Fitting an antibody Fv to a bacterial toxin

An arginine on a helix of the target, a bacterial toxin, sits at the center of this binding site, with glutamates and an isoleucine around it. Nothing here was tested at the bench: the structures and all effects on binding come from a model.

Target sequence: MRNKRIEFNTEKNDWLKKERGISFEEVIRAIESEAGLLDDVQHSLHKHQHVFVINMRGYAYNVPYVEDEEKIFLKTAYPSRKAKKIYKLK

Starting antibody: VH: EVQLVQSGAEVKKPGSSVKVSCKASGYTFTSSIMNWVRQAPGQGLEWMGEILLRSGTTFYAQKFQGRVTITADKSTSTAYMELSSLRSEDTAVYYCARIDTAGPNEWHLDYWGQGTTVTVSS VL: DIQMTQSPSSLSASVGDRVTITCRISENAGNDLAWYQQKPGKAPKLLIYAADNLEDGVPSRFSGSGSGTDFTLTISSLQPEDFATYYCQHMKYARLTFGQGTKLEIK

The two are predicted to dock like this:
């Protein structure tokens, strides 16, 4: 899984930069680091999707994604106060 | 001990391509990000792009998008940077430099190759 | 685009002097700033990461400070081997940006 190519929509990435001050590039770096990737879970509402839980700059983010045989496609990224508490980030 | 050893100096003509290699040793190659940084004579450092070695994902500086290709061979722990459509202003020293992803999530270039001089002349 | 401006562009100082170099970033960088030393004909060498953390093997006369948009590298007592060019570096959106460099010459 972590050896697959990671892709995303560039318009969504521009939106994330403008509206949330984050980027998928930063998300990918967190996914690929030992301290950055906190968990990888099944999406509670969209059972065909999974969620990376990541640490970026001391805060937790949920990153919904879909996967095929060759690649992972990131849907979005948003902060999660629940995840920050669960994974005990300061 | 971490080492990054680059290929030797190159002299190229305008319009051609150059491919510089960077062989890594002393650490787990795929637990890193390899960056390429160049420096023209008398000038500062200019970031060109990087490869995230676990997934093969690449990011390029906008200035070089379309001309630079960064690749890696995990079996030889070697990263490559290819710059095409060379011009005289591409004359520079080209460095590889790594970011360690096995440790804390702090993003800095802790080890550098010795540099590869590329001279583009007619 | 992130703009990074170092001040001064060059300076001359004597052995034993306290030297201060600044780096200003066009956006809030938090503490995500590194300092590098480059001697002529050599690759850059990491000095300071995360604004104020001294890299292993770097002499304690080097220190970093600052957060947000303004950062400082200080050499508390300049030594002859500190003749070099110094660069600050920031990363945002997975793009690395370097300052233009500060050339330090020993009088």
């Amino acid at each position: 899984m972590r050896n697959k190519r990671i892709e995303f929509n560039t318009e969504k990435n521009d939106w994330l930069k403008k509206e949330r001050g984050i980027s998928f590039e930063e998300v990918i770096r967190a996914i690929e680091s030992e301290a950055g990737l906190l968990d990888d879970v099944q999406h509670s509402l969209h059972k065909h999707q999974h969620v990376f839980v990541i640490n970026m700059r001391g805060y937790a983010y949920n990153v919904p994604y879909v996967e095929d045989e060759e690649k992972i496609f990131l849907k979005t990224a948003y902060p999660s106060r629940k995840a920050k508490k669960i994974y005990k980030l300061k | 001990e971490v080492q990054l050893v680059q290929s030797g100096a190159e002299v190229k003509k305008p319009g051609s391509s150059v491919k510089v290699s960077c062989k890594a040793s002393g650490y787990t190659f795929t637990s890193s990000i390899m960056n390429w940084v160049r420096q023209a004579p008398g000038q500062g450092l200019e970031w060109m792009g990087e490869i995230l070695l676990r997934s093969g994902t690449t990011f390029y500086a906008q200035k070089f998008q379309g001309r630079v290709t960064i690749t890696a061979d995990k079996s030889t722990s070697t990263a490559y940077m290819e710059l095409s459509s060379l011009r005289s202003e591409d004359t520079a020293v080209y460095y590889c430099a790594r970011i360690d992803t096995a440790g804390p999530n702090e993003w800095h270039l802790d080890y550098w190759g010795q540099g590869t001089t590329v001279t583009v002349s007619s | 685009d992130i703009q990074m401006t170092q001040s001064p562009s060059s300076l001359s100082a004597s052995v034993g002097d306290r030297v201060t170099i600044t780096c200003r970033i066009s956006e809030n960088a938090g503490n995500d700033l590194a300092w590098y030393q480059q001697k002529p004909g050599k690759a850059p060498k990491l000095l300071i990461y995360a604004a104020d953390n001294l890299e292993d093997g770097v002499p304690s006369r080097f220190s970093g400070s600052g957060s947000g948009t303004d950062f400082t590298l200080t050499i508390s007592s300049l030594q002859p081997e500190d003749f070099a060019t110094y660069y600050c570096q920031h990363m945002k959106y997975a793009r690395l940006t370097f300052g233009q460099g500060t050339k330090l010459e020993i009088k």

Residues are numbered sequentially along each chain, not by an antibody scheme. At the start, target R29 forms a salt bridge with heavy-chain E50 and lies against heavy-chain I33, L52 and W107 and light-chain M91 and A94. Each variant is built on and compared with the template, the best design so far.

Does mutating L to D at heavy-chain position 52 weaken binding?

Result: Yes, it is predicted to. In CDR-H2, L52 rests against target I28, R29 and E32, whereas the aspartate variant cannot be placed reliably. The likely cost is trading nonpolar contact for a negative charge beside target E32. Leucine stays.

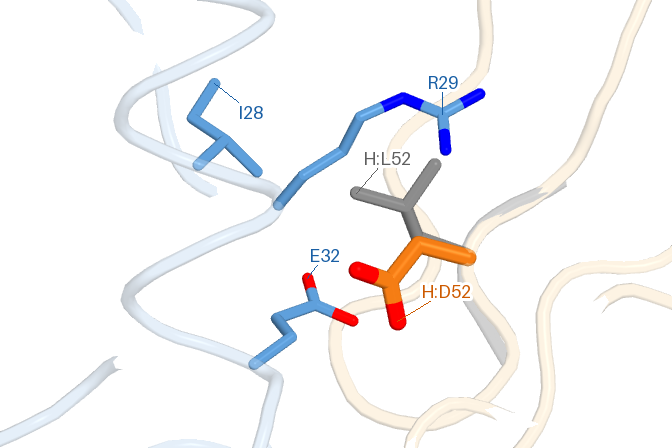
Heavy-chain L to D at position 52, overlaid on the template's pose near target I28, R29 and E32, with the old side chain gray, the new one orange and target residues blue. In every panel, a dashed line is a polar contact in that particular model; some don't hold up in repeat predictions, and the text doesn't count them.

Should E to L at heavy-chain position 106 be a priority when choosing binders to make?

Result: Yes, predicted binding rises. The CDR-H3 glutamate has no lasting contact with the target. Leucine lies against target R29 and S33, and its backbone hydrogen bonds to R29. The light-chain M91 backbone gains a hydrogen bond to target R57, while heavy-chain W107 leaves target S33. Leucine plausibly suits the nonpolar stem of R29, and this variant becomes the template.

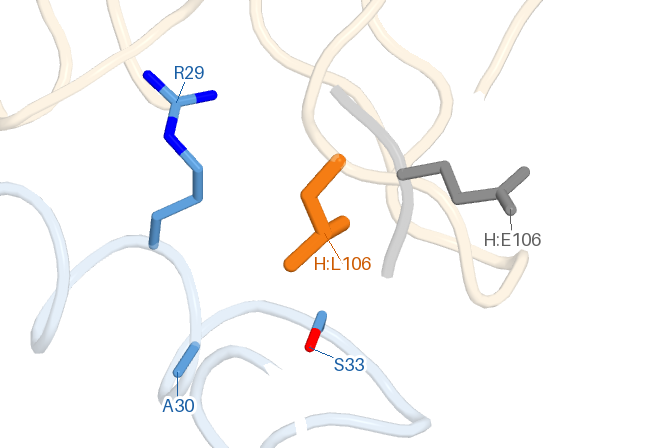
Heavy-chain E to L at position 106, with target R29, A30 and S33.

Can L to R at heavy-chain position 52 be ordered without fear of losing binding?

Result: No, binding is expected to drop sharply. In this template L52 contacts target I28 and E32, and with arginine the model finds no convincing arrangement. Since both charges fare badly here, the position probably needs a compact nonpolar side chain. Leucine is kept.

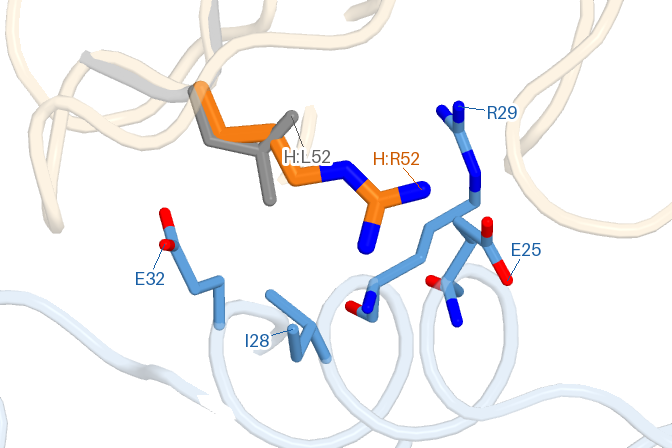
Heavy-chain L to R at position 52, overlaid on the template's pose near target E25, I28, R29 and E32.

Is the variant with T to I at heavy-chain position 57 a stronger or weaker binder than the template?

Result: Neither, it is predicted to be about on par. The CDR-H2 threonine only grazes target I28 and E32, while isoleucine settles against target I6 and I28. Heavy-chain L52 regains target R29, and heavy-chain R54 and S55 add hydrogen bonds with target E32. The added contacts bring no clear benefit, so the template is unchanged.

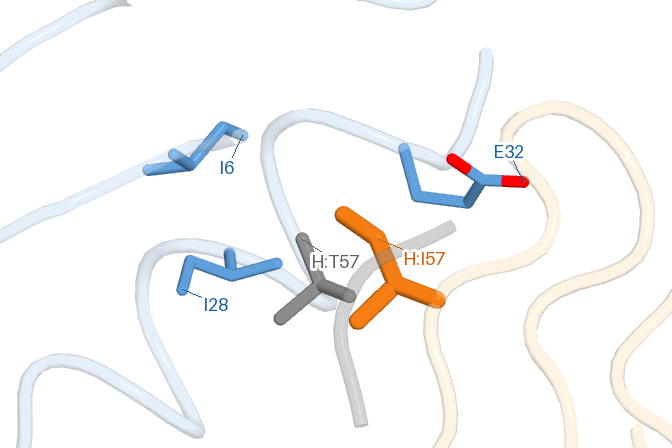
Heavy-chain T to I at position 57, with target I6, I28 and E32.

Is combining G to D at light-chain position 30 with K to L at light-chain position 92 an improvement or a regression?

Result: A large predicted regression. G30 in CDR-L1 has no regular partner, and K92 in CDR-L3 just brushes target G21, E26 and R57. The double variant yields no trustworthy complex. These sparse contacts do not explain the loss, and this variant alone cannot assign it to either mutation. Neither is kept.

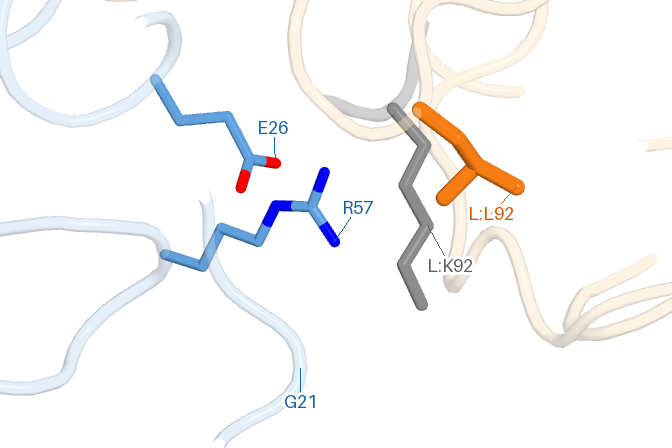
Light-chain K to L at position 92, with target G21, E26 and R57.

Does S to G at heavy-chain position 55 damage binding?

Result: It does not; modelled binding improves greatly. Serine hydrogen bonds to target E32, and glycine does so through its backbone. Heavy-chain S31 gains a hydrogen bond to target E34, L52 contacts target R29 and R54 contacts target E32, though heavy-chain I33 leaves R29. Glycine's small size and flexibility may let CDR-H2 fit more closely around E32. This is the new template.

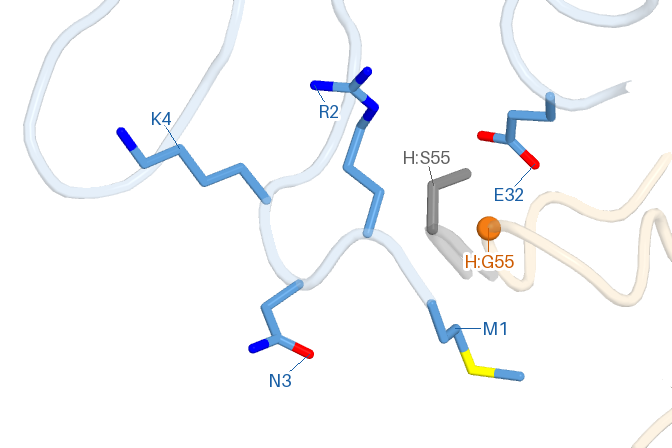
Heavy-chain S to G at position 55, with target M1, R2, N3, K4 and E32.

Does K to L at light-chain position 92, on its own, weaken binding?

Result: Yes, according to the prediction. Lysine skims target G21 and E26, and leucine holds no contact at all. A positive charge near E26 may help even without a salt bridge, which would also account for part of the earlier double variant's loss. Lysine remains.

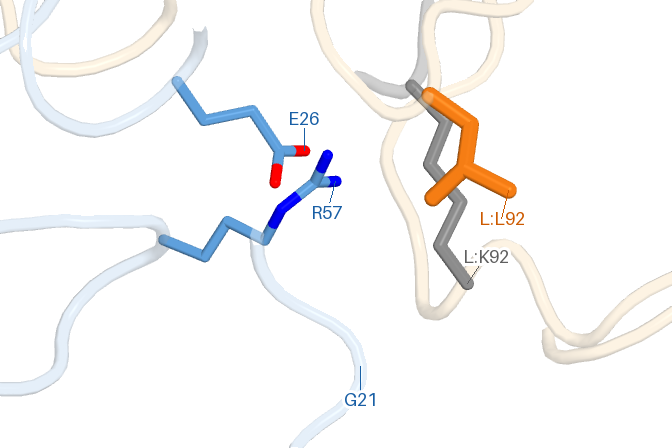
Light-chain K to L at position 92, with target G21, E26 and R57.

Does T to D at heavy-chain position 57 deserve priority?

Result: No, predicted binding falls steeply. In the current template, T57 touches target I28 and hydrogen bonds to target E32 through both side chain and backbone. The aspartate variant has no dependable pose. A carboxylate would probably repel E32 and sit poorly against the isoleucine, so the mutation is dropped.

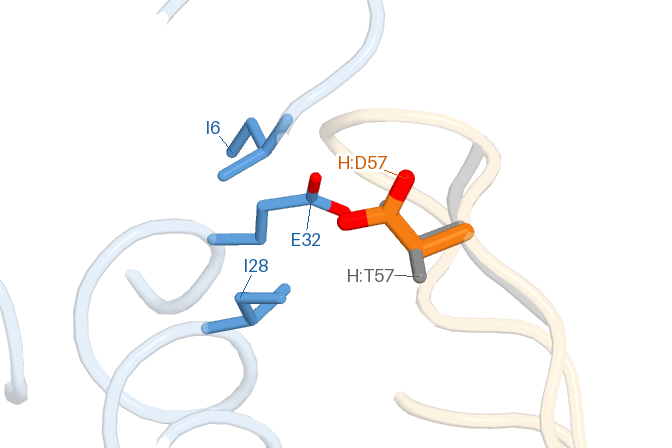
Heavy-chain T to D at position 57, overlaid on the template's pose near target I6, I28 and E32.

Can G to D at light-chain position 30 be ordered by itself without losing binding?

Result: Yes, predicted binding holds steady. Where glycine has no stable contact, aspartate forms a salt bridge with target R57. An exposed ion pair may gain little over the same charges surrounded by water. With no advantage, the template keeps glycine.

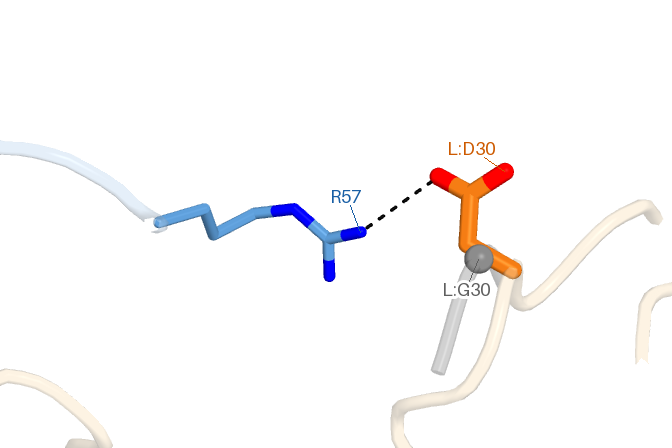
Light-chain G to D at position 30, with target R57.

Is the variant with R to N at heavy-chain position 54 stronger or weaker than the template?

Result: Much weaker, in the model. This CDR-H2 arginine lies along target E32 and S33 and hydrogen bonds to the S33 backbone. Asparagine keeps only the contact with E32, and the backbones of heavy-chain G56 and T57 lose their hydrogen bonds to that glutamate. Arginine's length and positive charge likely help seat the loop on this acidic stretch, and it is retained.

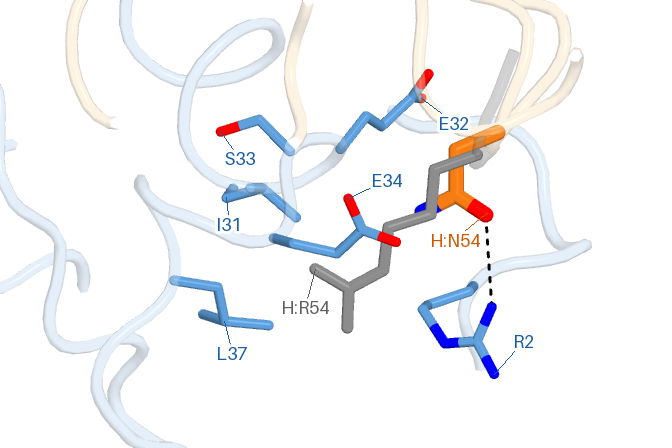
Heavy-chain R to N at position 54, with target R2, I31, E32, S33, E34 and L37.

Is T to I at heavy-chain position 57, together with R to V at light-chain position 95, an improvement or a regression?

Result: A predicted improvement. Isoleucine gives up threonine's hydrogen bonds to target E32 but nestles against target I6, I28 and E32. Light-chain position 95, in CDR-L3, has no persistent target contact with either side chain. Heavy-chain W107 reaches target R57 and light-chain Y93 reaches target G21, while heavy-chain R54 and G56 lose their hydrogen bonds to target S33 and E32, respectively.

Isoleucine is a natural match for the nonpolar patch, but alone it made no difference on an earlier template, so neither mutation can take the credit. Both enter the template.

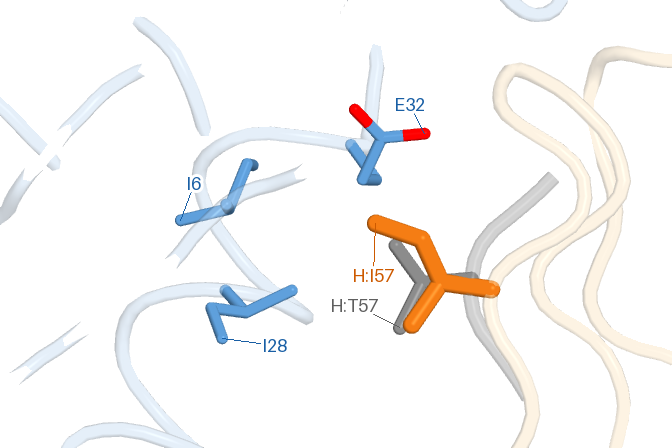
Heavy-chain T to I at position 57, with target I6, I28 and E32.

Does pairing G to E at heavy-chain position 56 with Y to K at light-chain position 93 damage binding?

Result: It does; predicted binding suffers badly. G56 has no steady contact in this template. Y93, in CDR-L3, spreads across target K17, G21, I22 and S23, hydrogen bonds to the K17 backbone, and uses its own backbone to bond to target E26. The variant cannot be docked with confidence. Replacing that ring with a positive charge near K17 could be costly, as could adding an acid to the loop around target E32, but the effects are not separable. Both mutations are discarded.

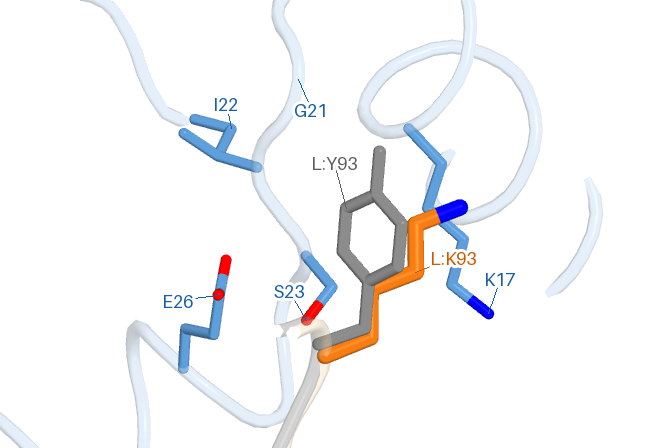
Light-chain Y to K at position 93, overlaid on the template's pose near target K17, G21, I22, S23 and E26.

Does G to D at light-chain position 30 weaken binding on this newer template?

Result: No, computed binding looks unaffected. This time neither glycine nor aspartate engages the target. Light-chain D32 comes against target R57 as heavy-chain W107 leaves it. The earlier salt bridge does not recur, suggesting that position 30 is peripheral. Glycine stays.

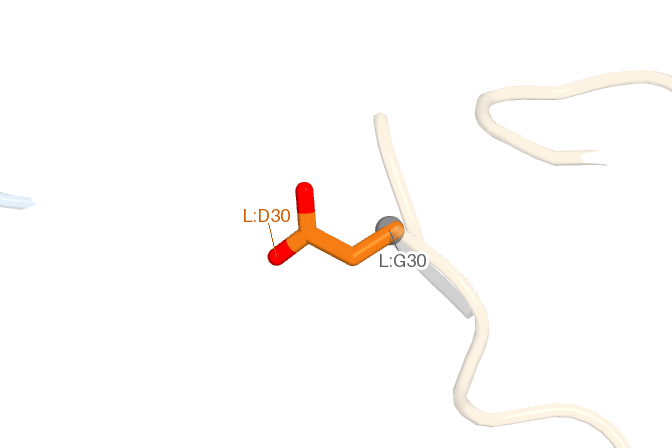
Light-chain G to D at position 30, with no target residue near enough to draw.

Should reverting G to S at heavy-chain position 55 be prioritized?

Result: No, binding is predicted to fall. Serine keeps the backbone hydrogen bond to target E32 and adds another from its side chain, and the heavy-chain R54 backbone also bonds to E32. However, heavy-chain I57 loses contact with E32, and heavy-chain T101 loses its backbone pairing with target A35. The fit of the loops seems to matter more than added hydrogen bonds, so glycine is kept.

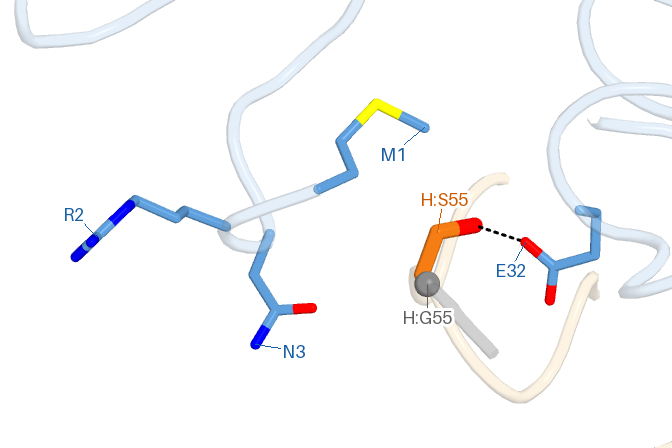
Heavy-chain G to S at position 55, with target M1, R2, N3 and E32.

Is M to Y at light-chain position 91 safe to order?

Result: No, a large loss of binding is expected. The CDR-L3 methionine lies against target R29, and tyrosine touches both R29 and target E26. Heavy-chain I33 and R54 and light-chain D32 pick up contacts, but heavy-chain F59 leaves R29 and light-chain Y93 leaves target G21. The rigid ring may crowd a space that flexible methionine fills comfortably. The template stands.

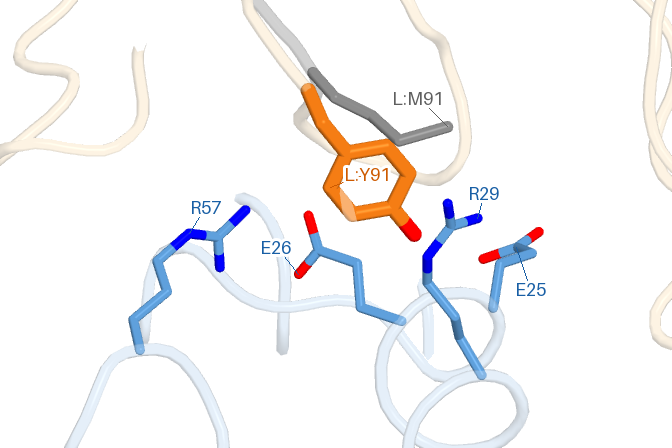
Light-chain M to Y at position 91, with target E25, E26, R29 and R57.

Is the variant with D to N at heavy-chain position 100 stronger or weaker?

Result: Neither, its predicted binding roughly matches the template's. This CDR-H3 position makes no sustained target contact with either residue, and the only addition is light-chain D32 touching target R57. The charge appears dispensable, but the mutation is not adopted.

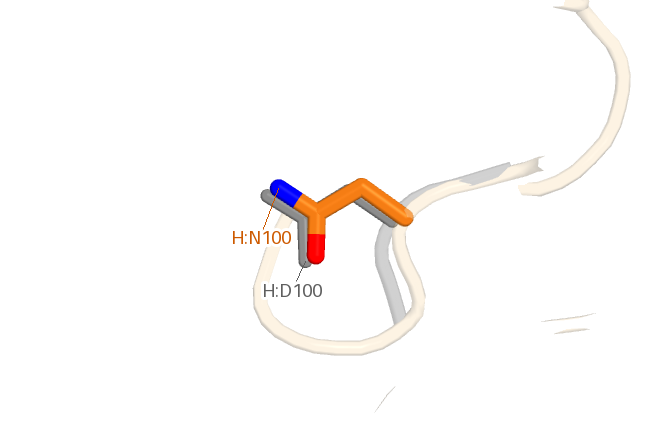
Heavy-chain D to N at position 100, with no target residue within drawing range.

Is G to W at heavy-chain position 56, combined with T to S at heavy-chain position 101, an improvement or a regression?

Result: A regression, by prediction. Tryptophan, like glycine, finds no steady partner. T101 in CDR-H3 rests on target S33 and pairs backbone to backbone with target E34 and A35, whereas serine hardly reaches them. Heavy-chain L52 also leaves target I28, and heavy-chain R54 and G55 lose contacts with target E32. Tryptophan may distort CDR-H2, and threonine's methyl group may steady CDR-H3, but neither idea is tested alone. Neither mutation is carried forward.

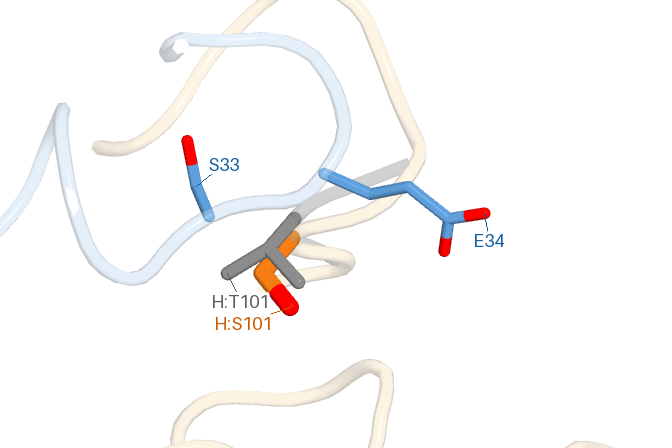
Heavy-chain T to S at position 101, with target S33 and E34.

The best design overall carries S to G at position 55, T to I at position 57 and E to L at position 106 in the heavy chain, plus R to V at light-chain position 95. It is predicted to bind far better than the starting antibody, with a confidently modelled interface.

Final antibody: VH: EVQLVQSGAEVKKPGSSVKVSCKASGYTFTSSIMNWVRQAPGQGLEWMGEILLRGGITFYAQKFQGRVTITADKSTSTAYMELSSLRSEDTAVYYCARIDTAGPNLWHLDYWGQGTTVTVSS VL: DIQMTQSPSSLSASVGDRVTITCRISENAGNDLAWYQQKPGKAPKLLIYAADNLEDGVPSRFSGSGSGTDFTLTISSLQPEDFATYYCQHMKYAVLTFGQGTKLEIK

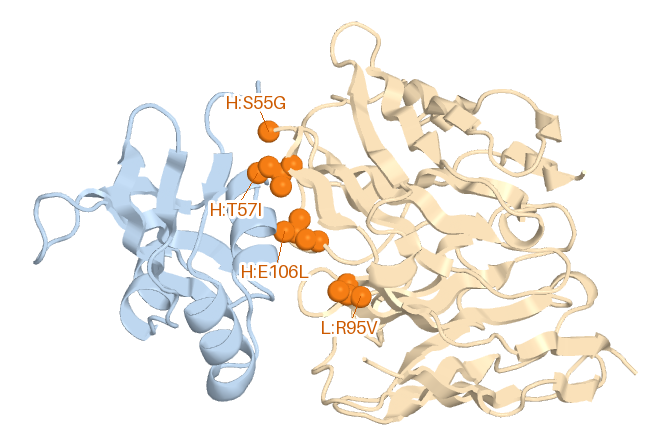
The whole final complex, with the target pale blue, the antibody pale orange and side chains that differ from the start as orange spheres.

The predictions favor a binder that surrounds target R29 with a salt bridge from heavy-chain E50 and nonpolar side chains: heavy-chain L52, F59 and L106 and light-chain M91. Around target E32, they favor a long, positive arginine at heavy-chain position 54 and glycine at 55, with isoleucine at 57 covering target I6 and I28 in the best design. That design also holds target S33 to A35 with heavy-chain T101, and target K17 and G21 to S23 with light-chain Y93, although both were changed only alongside another mutation. Lysine is preferred to leucine at light-chain position 92.

The predictions argue against either charge at heavy-chain position 52, aspartate at 57, asparagine at 54, serine at 55, and a bulky ring at light-chain position 91. An extra salt bridge or hydrogen bond is not enough to improve predicted binding; this target appears to reward a close fit around R29 and E32.